Swapping side chains on a minibinder for ribosomal protein bL9

The target is large ribosomal subunit protein bL9, from unclassified Candidatus Omnitrophota.

Target sequence: MKIILLKEVKRLGREGDIVEVKDGYARNYLIPYGFAWRANKESLKKFEELKKRKEKILERKRKLALKLKERLEKVSLTLQVEAKEDEVLYGSIGEVQIREALKEEGIEIEKDKIKLEEPIKKLGVYKVEIALEKDINAFVRVWVVKK

Starting minibinder: SDEHFSAAELLMFSRMMTVLRRNPGSTDPLVLELRRKVRELTDSGSKKAFREALALYRKYMRMVRRRGQ

Folding the sequences together gives this model.
Amino acid sequence: MKIILLKEVKRLGREGDIVEVKDGYARNYLIPYGFAWRANKESLKKFEELKKRKEKILERKRKLALKLKERLEKVSLTLQVEAKEDEVLYGSIGEVQIREALKEEGIEIEKDKIKLEEPIKKLGVYKVEIALEKDINAFVRVWVVKK
Amino acid sequence: SDEHFSAAELLMFSRMMTVLRRNPGSTDPLVLELRRKVRELTDSGSKKAFREALALYRKYMRMVRRRGQ
Repeated sequence: MKIILLKEVKRLGREGDIVEVKDGYARNYLIPYGFAWRANKESLKKFEELKKRKEKILERKRKLALKLKERLEKVSLTLQVEAKEDEVLYGSIGEVQIREALKEEGIEIEKDKIKLEEPIKKLGVYKVEIALEKDINAFVRVWVVKK
Repeated sequence: SDEHFSAAELLMFSRMMTVLRRNPGSTDPLVLELRRKVRELTDSGSKKAFREALALYRKYMRMVRRRGQ
């Protein structure tokens, strides 16, 4: 039986590969479990339509991420905080504080998209990375100044 | 590109922000102008924008001292 793979199957092939397998293997495992369809004119056409739809969804996600990137890069955040001397904070600024500052600017961003290697512990000007999509990152300018 | 701001410059910026925070609904032309210039400073991160905002801050503070005497 010829089948088209809907996802990678070890030792058989990758998504979209057409392979010959024993009928029982296809009918009792690969097809019922959603790994493959029987390869015929109708299913090959259906697979191409599915592939095009997935590509459109990905393109839409990328377009939305690029628009959000443009919006984020026009925003500057200012955090006035208590500092010990002129430069060292009593506490620190992490993803939570940056998310709350973005929310005050009308921008909702999930905390796990805010990429800080270390909490901010000193006064200064920082560029904070927001990971929006694969290969699409925004950098937000953050001013950390004394209260 | 990011310009480095000294501790003294950050202190002056903090003072500008304090004026704006204490006057959130002000219609005073100097406060409004300072708010615009501080926004330009935060958006650009430039020393030119900082010097312009600082000049306005100093003008505002001179005015306040004369009125508050």

Every structure and outcome here is a computed prediction, with no experiment behind it.

Q: The binder's S14, on its first helix, rests against target V145 and K146 and hydrogen bonds to the K146 backbone. Would S14Y hurt how the binder sticks?

A: Yes, it's predicted to hurt, so the start remains the working design. The variant has no reliable bound arrangement. Tyrosine keeps a hydroxyl, but probably holds it too far out to make serine's bond.

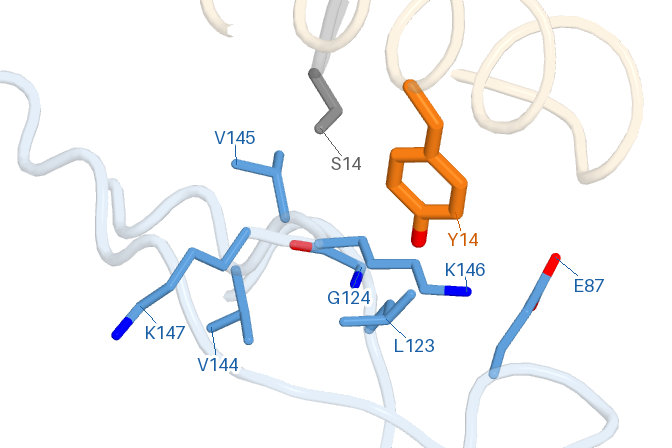
S14Y near target V145, K146 and K147, with the old side chain gray, the new one orange and target residues blue. The close-ups each come from a single predicted structure, whose polar contacts are dashed; some don't hold up in repeat predictions, and the text doesn't count them.

Q: On the binder's second helix, T42 hydrogen bonds through its backbone to target S76 and W143, and leans on that tryptophan. Does T42Q undermine what the working design does well?

A: No, it keeps pace in the prediction, but is not adopted. Glutamine retains the backbone bonds and trades the W143 packing for a hydrogen bond to target T78, perhaps an even exchange.

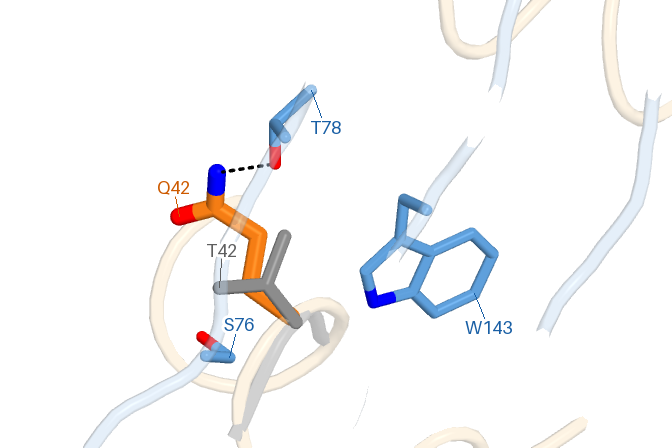
T42Q beside target S76, T78 and W143.

Q: Next door, binder L41 also touches target W143. Does the L41K variant hold on as well?

A: No, it is expected to hold on less well, and is dropped. Its placement is uncertain, but a long, charged lysine may fit poorly beside this ring.

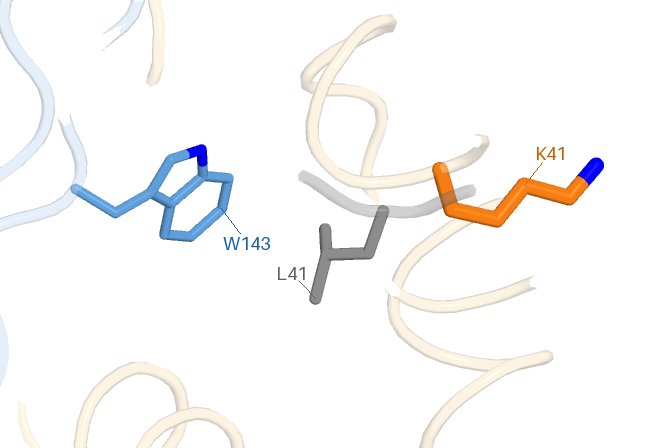
L41K next to target W143.

Q: Would S14Q, replacing the serine that bonds to the target's K146 backbone, weaken the grip?

A: Yes, the predicted grip is weaker, and serine stays. No dependable contacts emerge. Glutamine can hydrogen bond too, so its extra length is the likelier problem.

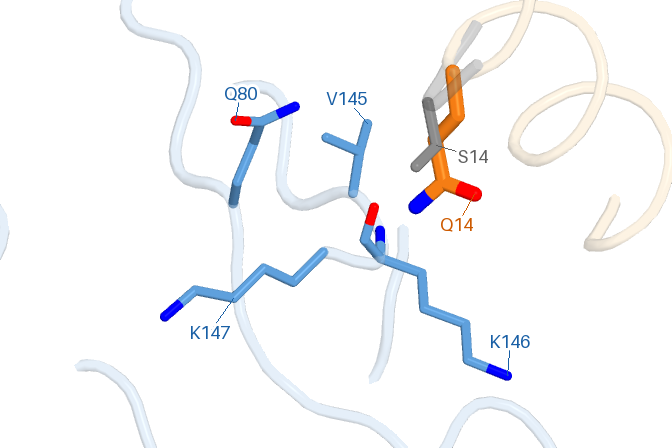
S14Q among target Q80, V145, K146 and K147.

Q: L10, on the binder's first helix, nestles against target L123 and W143. Does L10Q undermine the working design?

A: Yes, the computed interface suffers, so leucine remains. The variant cannot be placed with confidence. A polar amide is presumably a poor substitute for leucine against these greasy side chains.

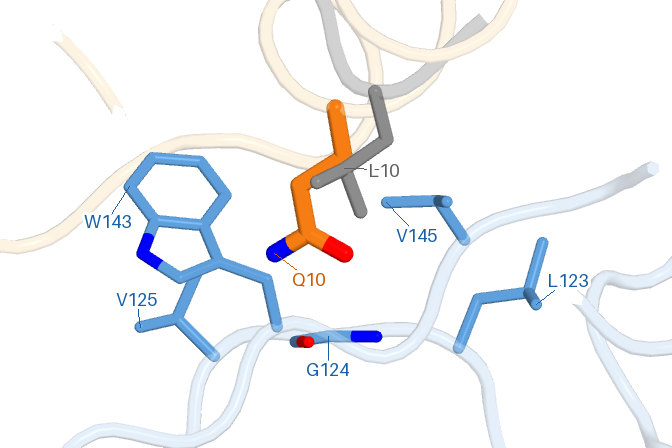
L10Q facing target L123, W143 and V145.

Q: D2, in the binder's opening loop, forms a salt bridge with target R141. Does the D2E variant hold on as well as before?

A: Yes, about as well by prediction, and the working design is unchanged. Glutamate preserves the negative charge, though the modelled complex is too uncertain to say whether the bridge survives.

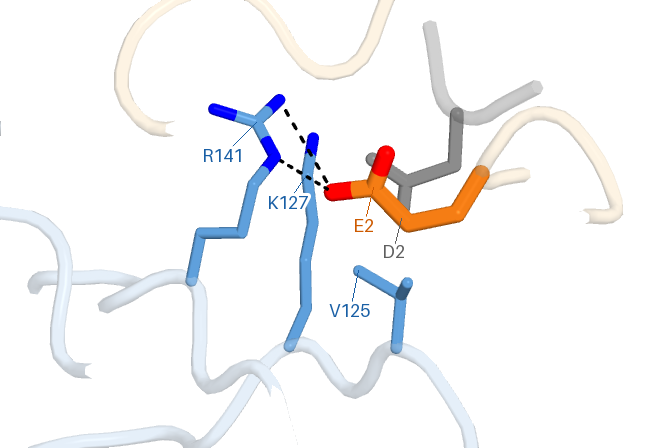
D2E near target V125, K127 and R141.

Q: S44, on the binder's second helix, only grazes target R141. Would S44T hurt binding?

A: No, the prediction shows no real effect, and the swap is left out. Its contacts are unresolved, but exchanging similar side chains at a marginal contact plausibly changes little.

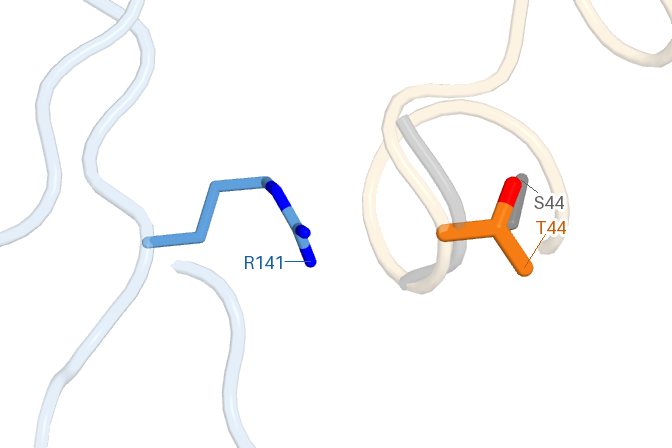
S44T beside target R141.

Q: F5, in the binder's opening loop, lies against target W143. Does F5L undercut the interface?

A: Yes, it is predicted to, so phenylalanine stays. No clear binding position emerges. Leucine is still hydrophobic, which suggests that the ring's size or flat face matters next to tryptophan.

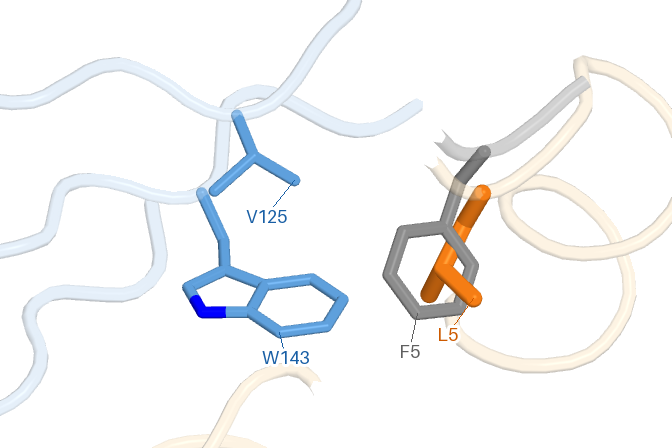
F5L with target V125 and W143.

Q: D43, on the binder's second helix, hydrogen bonds to target S76 and, through its own backbone, to target R141. Does the D43H variant still hold on as well?

A: Yes, and even better in the prediction, so D43H joins the working design. Histidine keeps the R141 bond and, in place of the S76 bond, lies against target K74 and hydrogen bonds to its backbone. Binder T42 now bonds to S76 through its side chain instead of its backbone. The benefit may come from a ring that offers both packing surface and hydrogen bonding.

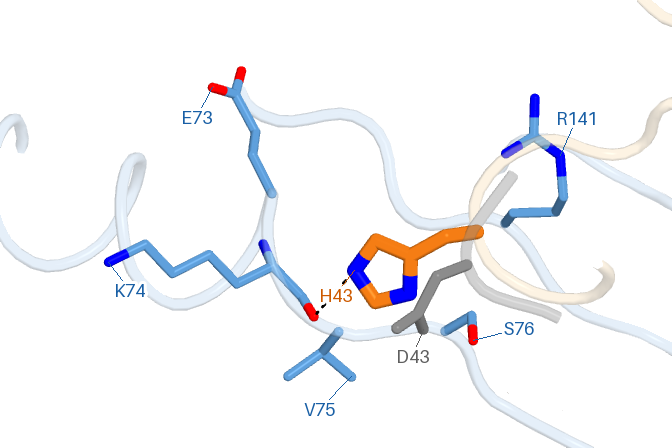
D43H among target E73, K74, V75, S76 and R141.

Q: F13, on the binder's first helix, covers target T78, W143 and V145. Would adding F13W hurt how the binder sticks?

A: Yes, it's predicted to hurt badly, and is discarded. There is no trustworthy picture of this variant bound, but the double ring may be too bulky for the space.

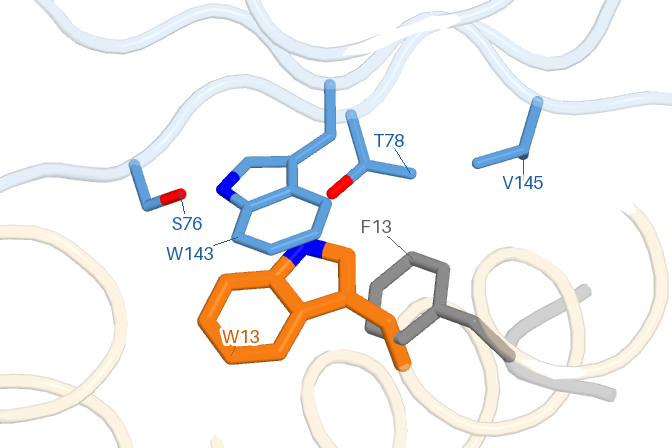
F13W against target S76, T78, W143 and V145.

Q: Does F13V, removing that same phenylalanine from target T78, W143 and V145, undermine the working design?

A: No, it builds on it, improving predicted binding, and is carried forward with D43H. Valine touches only W143. Binder L10 loses a contact with target V145, binder S14 loses a hydrogen bond to target Q80, and binder T42 returns to a backbone bond with target S76. These contacts don't explain the gain, though a smaller side chain might relieve crowding.

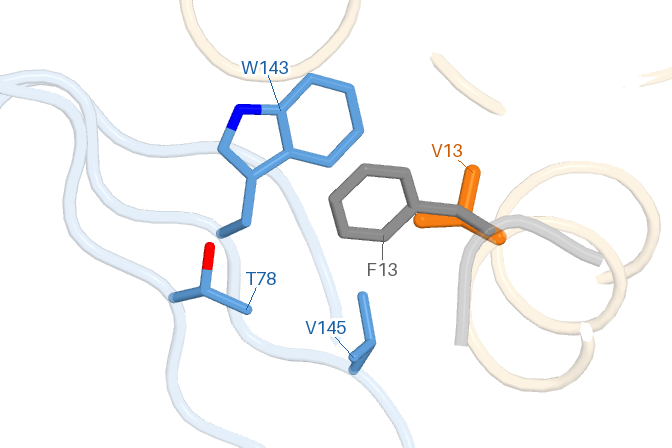
F13V against target T78, W143 and V145.

Q: Binder L41 sits against target W143. Does the L41W variant hold on as well as the working design?

A: No, its computed hold is far weaker, and it is set aside. It finds no convincing fit, possibly because there is no room for another tryptophan here.

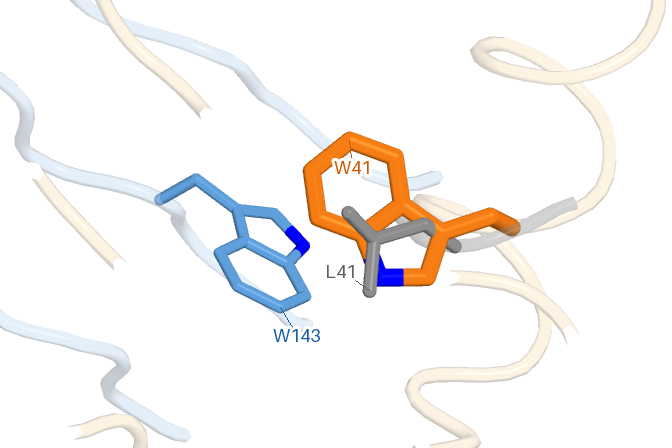
L41W next to target W143.

Q: Binder S14 lies by target V145 and bonds to the K146 backbone. Would S14D harm binding?

A: Yes, the predicted harm is large, so serine is retained. The bound geometry is unclear. Aspartate is fairly short, but it cannot donate a hydrogen bond as serine does, and its charge may be costly to bury.

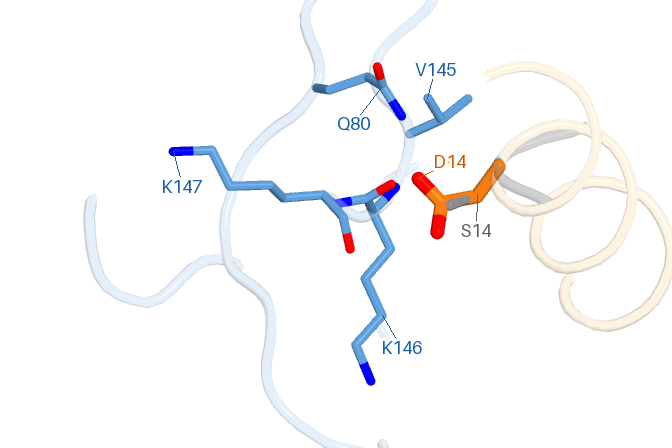
S14D, laid onto the earlier design's pose, near target Q80, V145, K146 and K147.

Q: Does S14F, at that same contact with target V145 and K146, undermine the interface?

A: Yes, severely by prediction, and it is not kept. The new contacts cannot be read reliably. Phenylalanine removes the hydroxyl and adds bulk, both probably unwelcome so near the target's backbone.

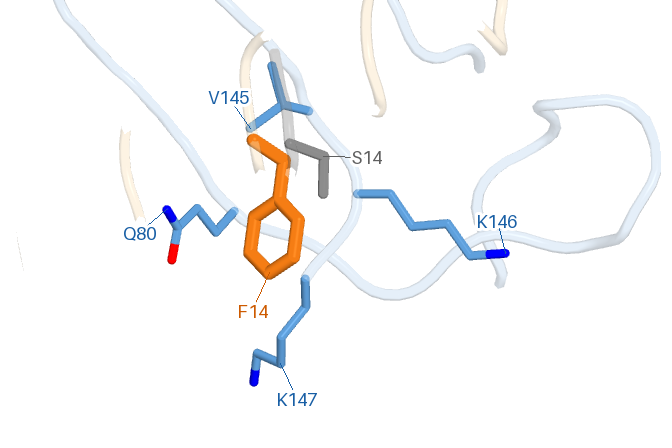
S14F among target Q80, V145, K146 and K147.

Q: Binder T42 uses its backbone to bond with target S76 and W143. Does the T42P variant hold on as well?

A: No, it is expected to hold on much less well, and threonine stays. No definite docking emerges. Proline lacks a backbone amide hydrogen and tends to distort helices, so it likely disrupts those bonds.

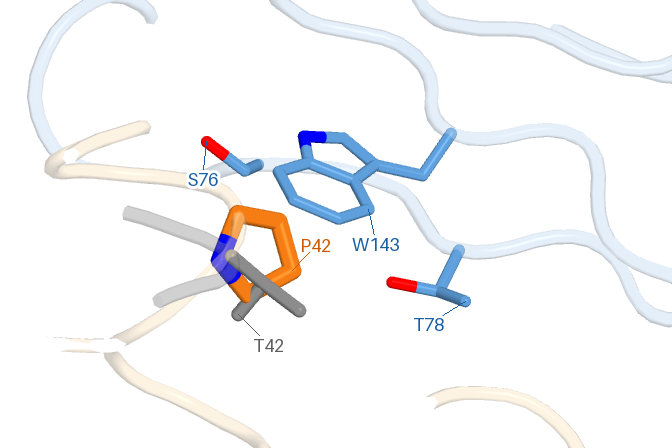
T42P beside target S76, T78 and W143.

Q: A8, on the binder's first helix, makes no lasting contact with the target. Would A8R hurt how the binder sticks?

A: No, little effect is predicted, and alanine remains. Arginine finds no consistent partner either, which probably explains the result. Elsewhere, binder H43 shifts its packing from target K74 to S76.

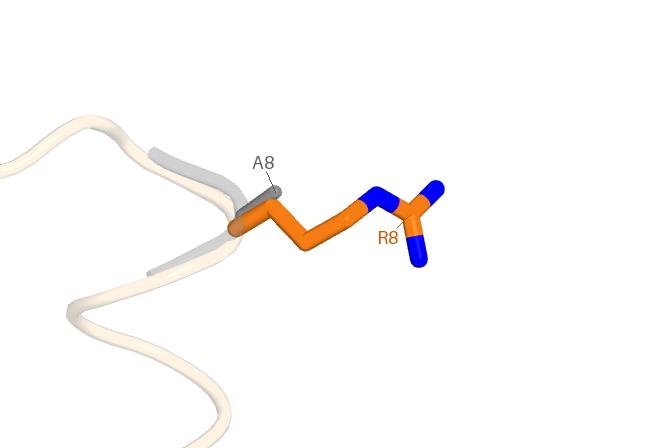
A8R, with no target residue close enough to draw.

Q: Binder L41 still leans on target W143. Does L41A undermine what the working design does well?

A: No, it builds on it, with a large predicted gain, and is kept. Alanine only brushes W143, but binder L10 and V13 now reach target V145, and binder S14 regains its hydrogen bond to target Q80. Binder T42 loses its backbone bond to target S76. Since lysine and tryptophan both fare worse than leucine, trimming this position may let the rest of the binder settle closer.

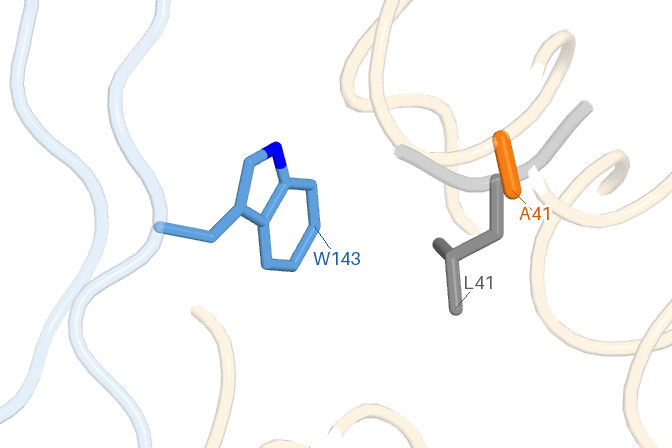
L41A next to target W143.

The best design overall is D43H+F13V+L41A, with a confidently modelled interface and far better predicted binding than the start.

Final sequence: SDEHFSAAELLMVSRMMTVLRRNPGSTDPLVLELRRKVREATHSGSKKAFREALALYRKYMRMVRRRGQ

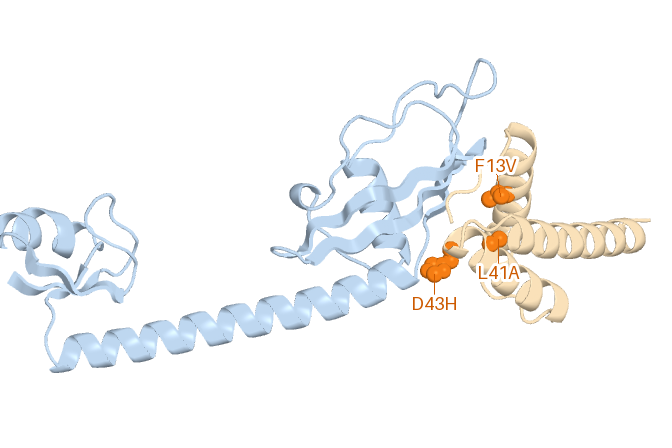
The final complex, with the target pale blue, the binder pale orange and the side chains of D43H+F13V+L41A as orange spheres.

The predictions favor a binder that covers the target's strand surface around W143 and V145 with well-sized hydrophobic side chains. Binder position 5 prefers an aromatic ring to leucine against target V125 and W143, and position 10 prefers leucine to glutamine against target L123, G124, W143 and V145. At binder positions 13 and 41, the smallest side chains tried, valine and alanine, do best.

Around that patch, they favor hydrogen bonds, often involving backbone. Serine at binder position 14 reaches target Q80 and the K146 backbone, and beats every replacement tried. Binder position 42 bonds through its backbone to target W143 and accepts threonine or glutamine. Histidine at binder position 43 ends up against target K74 and V75, bonding to the E73 backbone and, through its own backbone, to R141. Binder M17, T18 and R21 add contacts around target T78 and Q80, though no variant tests them.

The swaps tried at binder positions 2, 8 and 44 make little predicted difference. The things to avoid are tryptophan at 13, long or bulky side chains at 41, larger replacements for serine at 14, a polar residue at 10, loss of the ring at 5, and proline at 42.